# Fitting a helical minibinder to a restriction-modification specificity domain

The site on this target, a type I restriction-modification DNA specificity domain from Pseudomonadota, posed a problem of mixed chemistry. Leucines, isoleucines and phenylalanines lay beside asparagines, aspartates and lysines, so a binder had to cover greasy surface without stranding polar groups away from water.

Target sequence: MNKLDISGWKEFVIGKLFEIKRPDSRSIKQYEDGSVPFVSSGNFNNGIDKFVTPFSDECLDRGNCITISPVDGSCFYQPTDFLGRGGGGSSIILLYNDNLNEKNGMFISTILRKH

Starting minibinder, 71 residues: LKERRLLYPDDISEETMNLAIYYALAAAEYKRRYDPSPEEQRQIDEAIELMIEGGPEAIKKAIEILKKIFN

All structures here were modeled rather than measured, so every effect on binding is a prediction.

At the start, binder helix 2 supplied most of the interface. Its I21 and L25 lay against hydrophobic target residues including F18 and I108, A20 and A24 met target F107, and A28, E29 and R32 gathered around target N99. Each design was made from the incumbent, the best design up to that point.

## The binder's periphery and target F107

The first design combined D10E and L19E, and predicted affinity stayed about level. Neither loop position 10 nor helix 2 position 19 held a steady target contact, before or after. Binder Y8 lost its contact with target F107 at no evident cost, and the starting design remained the incumbent.

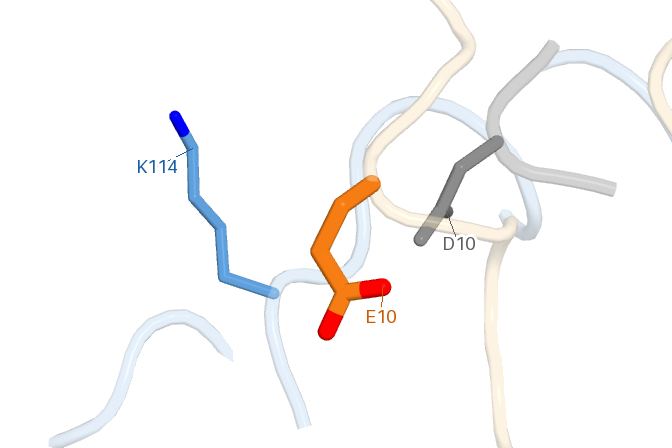
Binder D10E is shown with target K114, with the old side chain in gray, the new one in orange and the target in blue. The close-ups each come from a single predicted structure, whose polar contacts are dashed; the text follows the consensus of the predictions, so the two can differ.

M51F, in helix 3, made little difference to the score and was not kept. Phenylalanine lay against target F107 as methionine had, while binder E14 and M17 lost touch with target W9, and binder N18 with target V13.

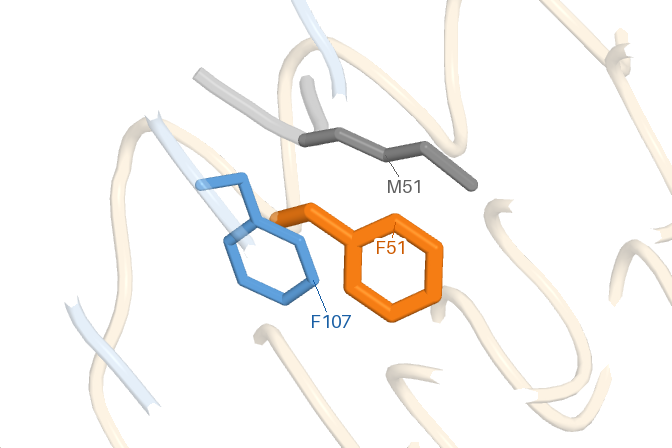
Binder M51F is shown with target F107.

R5G and L6V, in helix 1, gave a design expected to bind about as well as the incumbent, which stayed. Position 5 had no steady target contact as either residue, and the new valine only grazed target K114.

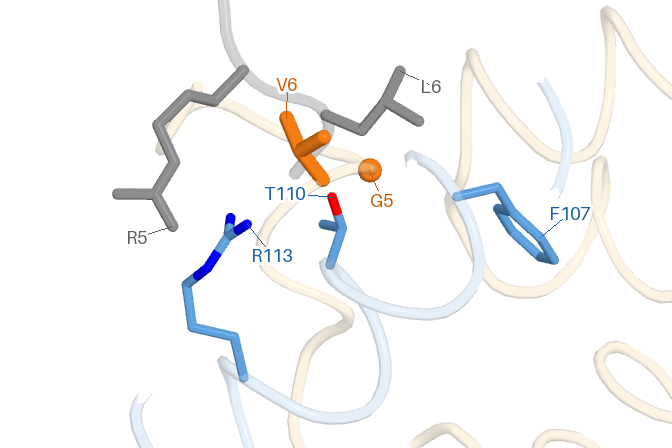
Binder L6V and R5G are shown with target F107, T110 and R113.

## Helix 2, between target N99 and W9

With D11G, K31E and R32K together, predicted affinity rose, and this design became the incumbent. Binder R32 had hydrogen-bonded to target N99. Lysine preserved that bond, rested against N99 and also bonded to the backbone of target D98, perhaps because its shorter side chain placed the charged tip more suitably.

Positions 11 and 31 had no steady contacts before or after. Elsewhere, binder D45 gained a salt bridge to target K103, and binder Y8 left target F107 and T110. This design alone could not divide the credit among its substitutions.

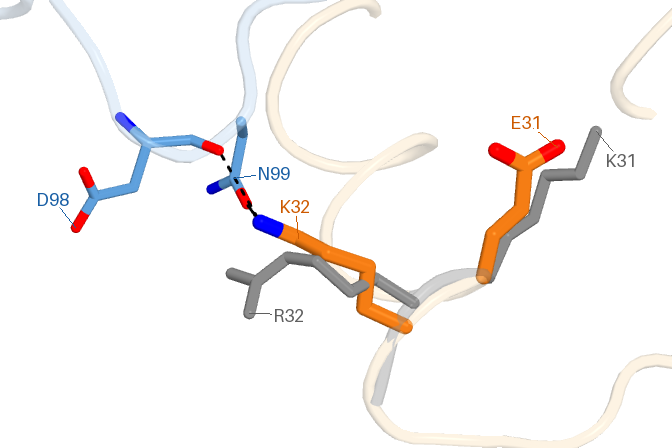
Binder R32K and K31E are shown with target D98 and N99.

M17Q with E49D was neither favored nor disfavored by the calculation, and was set aside. Glutamine retained methionine's contact with target I111 but lost target W9. In a shifted pose, binder I21 reached target L112, and the salt bridge to target K103 passed from binder D45 to the new D49. Gains and losses may have canceled.

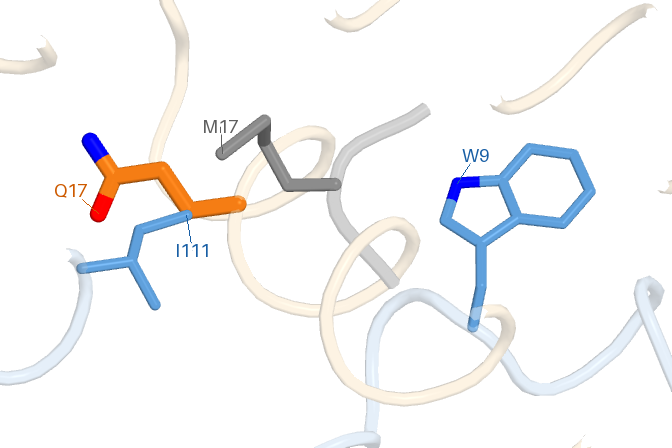
Binder M17Q is shown with target W9 and I111.

The design carrying A28L and K32Y was expected to be a far weaker binder and was discarded. It could not be placed reliably on the target, so only the old contacts offered clues. Leucine may have crowded target N99 where the small alanine had fitted, and tyrosine may have been unable to reproduce lysine's hydrogen bonds to target D98 and N99. Either substitution, or both, could have been responsible.

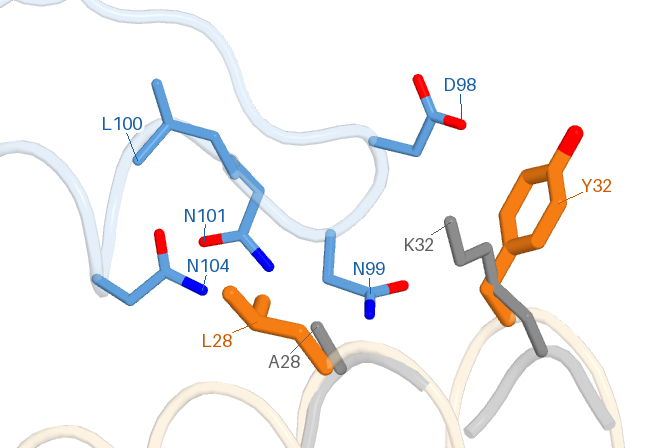
Binder A28L and K32Y are laid onto the earlier pose beside target D98, N99, L100, N101 and N104.

## The binder's loop and the hydrophobic center

Y8F left predicted affinity essentially unchanged. Tyrosine had only brushed target W9 and H115, whereas phenylalanine, lacking the hydroxyl, settled against both. Closer contact from this loop brought no clear advantage, and the incumbent stood.

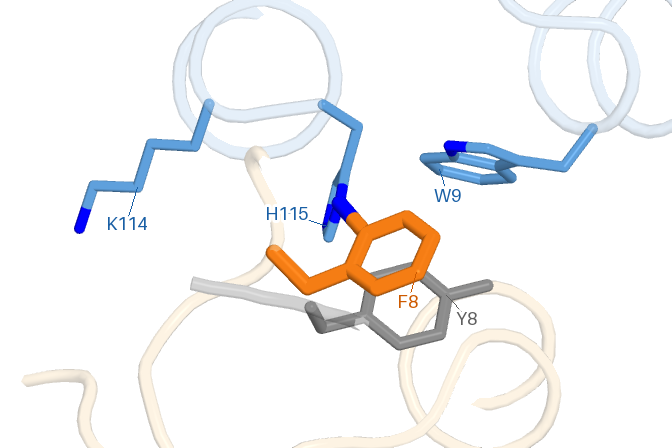
Binder Y8F is shown with target W9, K114 and H115.

E14N, I21L and L25F together were inferior by the score and were not carried forward. Position 14 exchanged packing against target W9 for a glancing contact with target E11. Position 21 kept target I108 but traded V13, L17 and I111 for F12 and F107. The ring at position 25 gained target F18 and N104 while losing L100.

The pose moved, bringing binder L1 against target I93 and giving binder K2 and R4 backbone hydrogen bonds to target G15 and I14, respectively. Reshaping the central side chains plausibly disturbed a fit that these new contacts could not replace, though no substitution was tested alone.

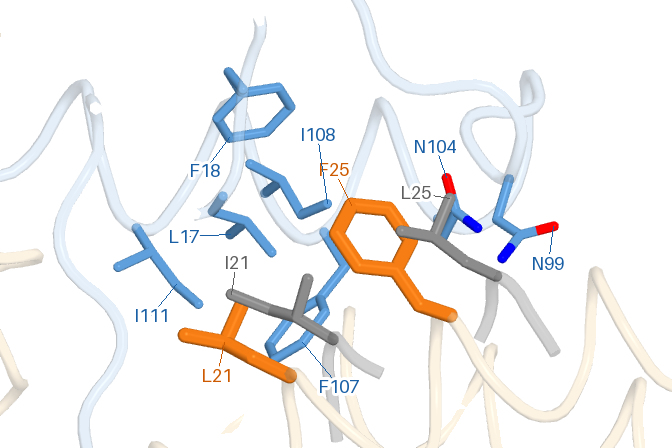
Binder L25F and I21L are shown with target L17, F18, N99, N104, F107, I108 and I111.

P9D was roughly neutral in the calculation and was not adopted. The loop proline had no steady target contact, and aspartate, in a shifted pose, only skimmed target K114. Bringing opposite charges near each other did not produce a salt bridge.

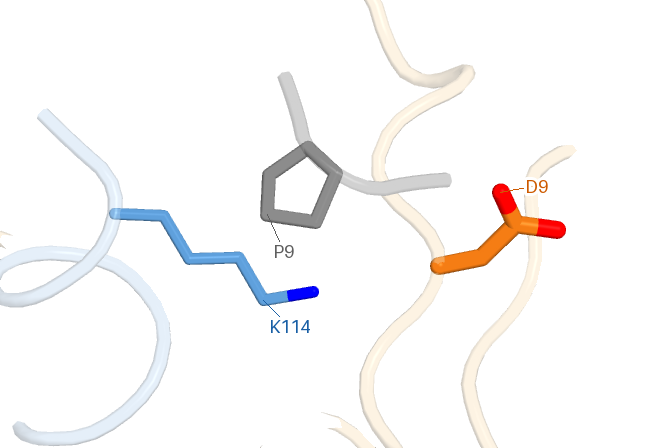
Binder P9D is shown with target K114, with the old binder laid onto the new pose.

Pairing M17F with M51F was expected to help, and both entered the incumbent. Position 17 kept target I111 and exchanged W9 for H115, while position 51 stayed against target F107. The binder shifted, and its P9 also met target H115.

M51F alone had been neutral in the starting design, which suggested that the gain involved F17 or the two rings acting together. Broad, rigid side chains may have covered this surface better than flexible methionines, but M17F was never tested separately.

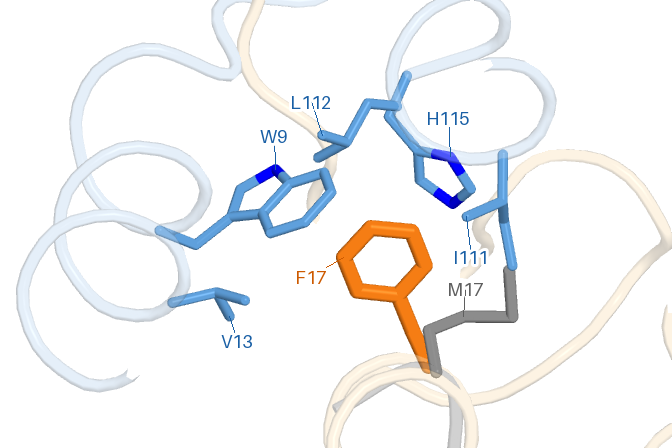
Binder M17F is shown with target W9, V13, I111, L112 and H115.

## The target loop at D98 and N99

When E3A was combined with K32R, predicted affinity fell, so the incumbent stayed. Position 3 had no steady target contact in either form. Arginine bonded to target N99 but lacked lysine's bond to the D98 backbone, and binder P9 parted from target H115 as the pose changed.

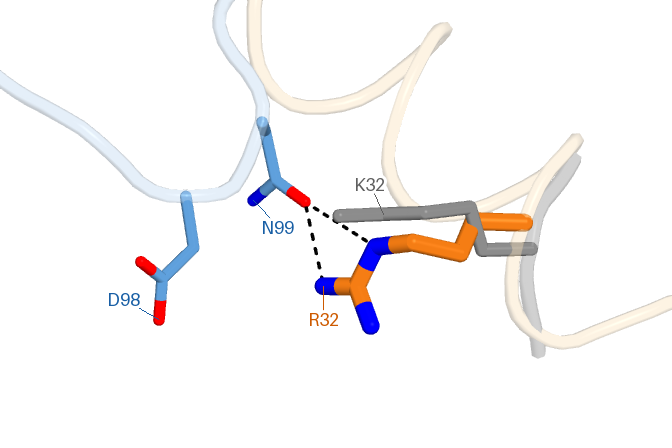
Binder K32R, from the design with E3A, is shown with target D98 and N99.

K32R by itself was also disfavored by the calculation, and lysine was retained. Again the bond to target N99 survived and the bond to the D98 backbone disappeared, while a new contact between binder I59 and target F107 did not make up the difference. This isolated position 32 and supported a role for R32K in the earlier gain. With the charge unchanged, the likely explanation was hydrogen-bond geometry.

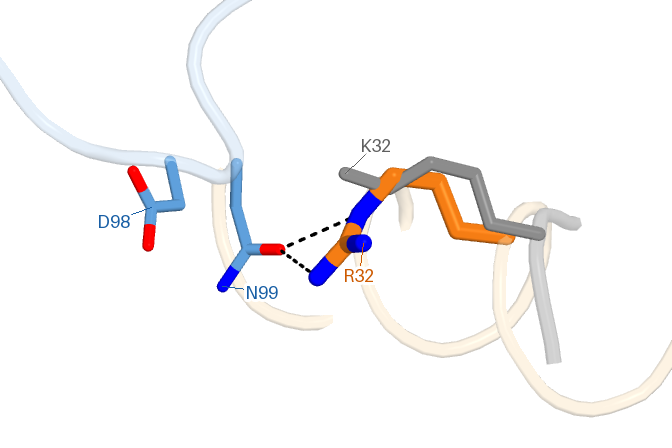
Binder K32R alone is shown with target D98 and N99.

## Helices 2 and 3 against target N97 to I108

R5E with I48F was superior by the score and became the incumbent. Isoleucine at position 48 had touched target K103, and the larger phenylalanine extended to N104 as well. The pose shifted, and binder P9 lost target H115. Position 5 still had no steady contact, making wider coverage by the ring the simpler explanation, although an effect of the charge reversal could not be excluded.

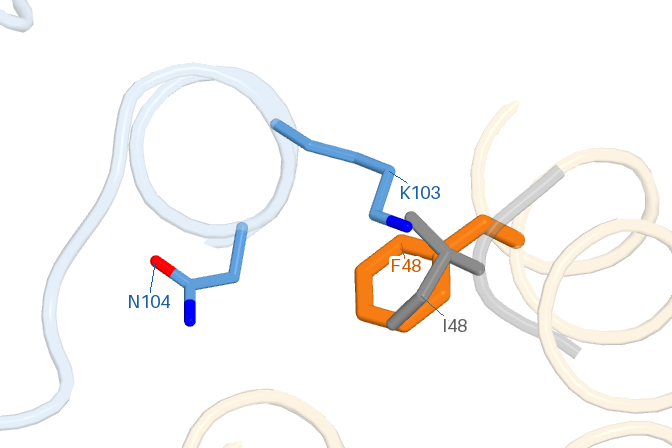
Binder I48F is shown with target K103 and N104.

L25Y made predicted affinity fall steeply and was rejected. Leucine had nestled among target N97, N99, L100 and I108, and the variant yielded no trustworthy arrangement of the complex. Tyrosine's bulk or its hydroxyl may have been hard to accommodate there.

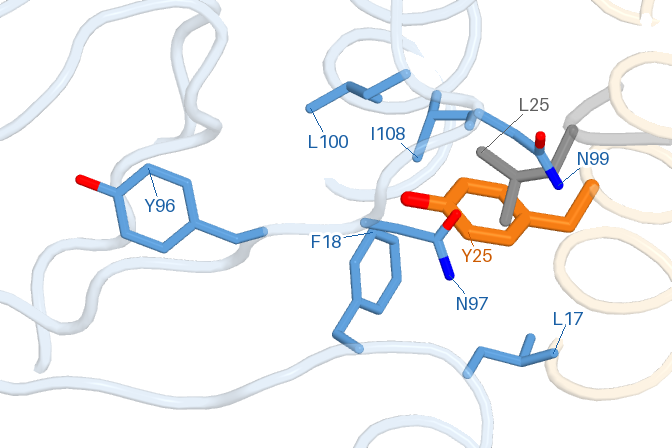
Binder L25Y is shown with target L17, F18, Y96, N97, N99, L100 and I108.

L25Q was likewise expected to hurt greatly, and leucine stayed. The binding pose was again uncertain. Glutamine is close to leucine in size, so bulk alone could not explain both results. A cause consistent with both was the cost of burying a polar group against target L100 and I108.

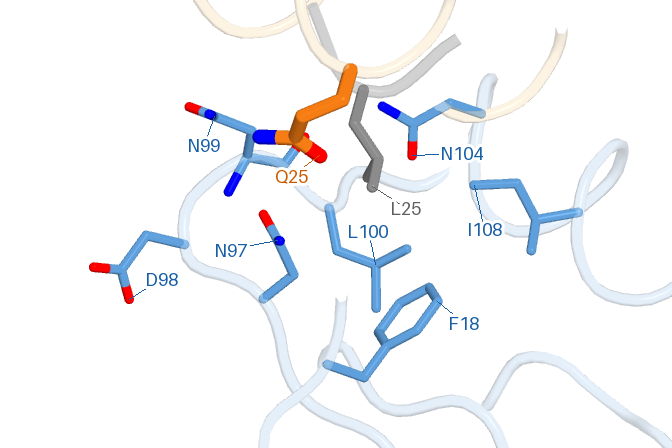
Binder L25Q is laid onto the earlier pose beside target F18, N97, D98, N99, L100, N104 and I108.

With I52Y, the design was expected to be a stronger binder, and it replaced the incumbent. Isoleucine had made no steady target contact. Tyrosine reached target M106 and F107 and hydrogen-bonded to the backbone of target K103. As the only substitution, it earned the credit, probably because its ring suited the nonpolar side chains while its hydroxyl could find a polar partner.

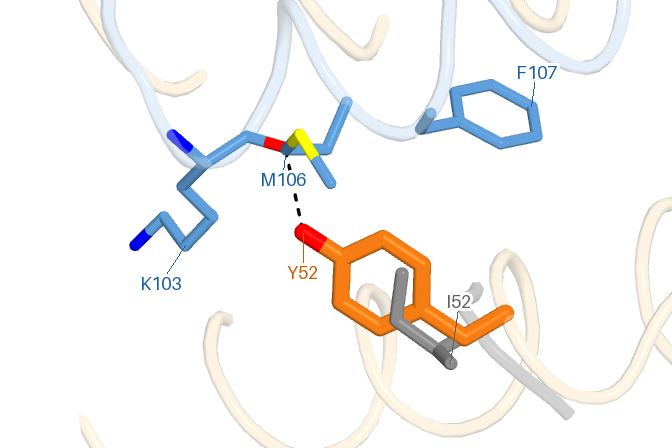
Binder I52Y is shown with target K103, M106 and F107.

## The whole interface

That last design was the best overall, far superior to the start by the score, with a confidently modeled interface. It carried R5E, D11G, M17F, K31E, R32K, I48F, M51F and I52Y.

Final sequence: LKERELLYPDGISEETFNLAIYYALAAAEYEKRYDPSPEEQRQIDEAFELFYEGGPEAIKKAIEILKKIFN

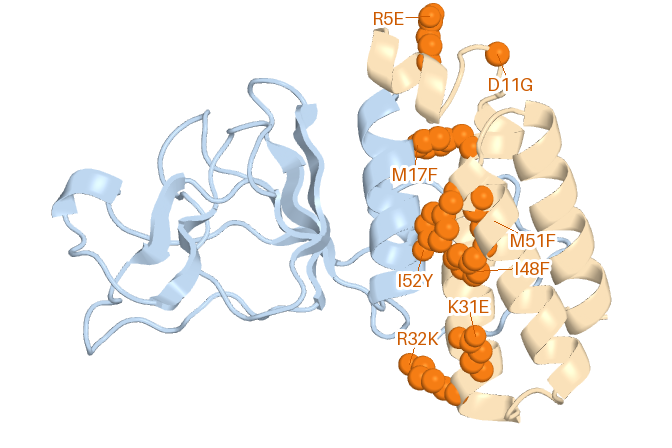
The final complex is shown with the target in pale blue, the binder in pale orange and the side chains that differ from the start as orange spheres.

The predictions favored a nonpolar face on binder helix 2, with F17 against target I111, I21 and L25 around target I108, and small alanines at positions 20, 24 and 28. At the polar edge they favored lysine at position 32, bonding to target N99 and the D98 backbone. Binder E31 and D45 both formed salt bridges with target K103 in the final model, though neither was tested alone. On helix 3, the favored design presented aromatic F48, F51 and Y52 to the target stretch from K103 to F107, with the clearest evidence for Y52.

The calculation disfavored polar groups at binder position 25, arginine at 32, the bulkier A28L and K32Y pair, and the joint reshaping of positions 14, 21 and 25. It was largely indifferent to substitutions confined to helix 1 or the following loop. What it favored was an intact aliphatic center, flanked by aromatic contacts and well-placed hydrogen bonds.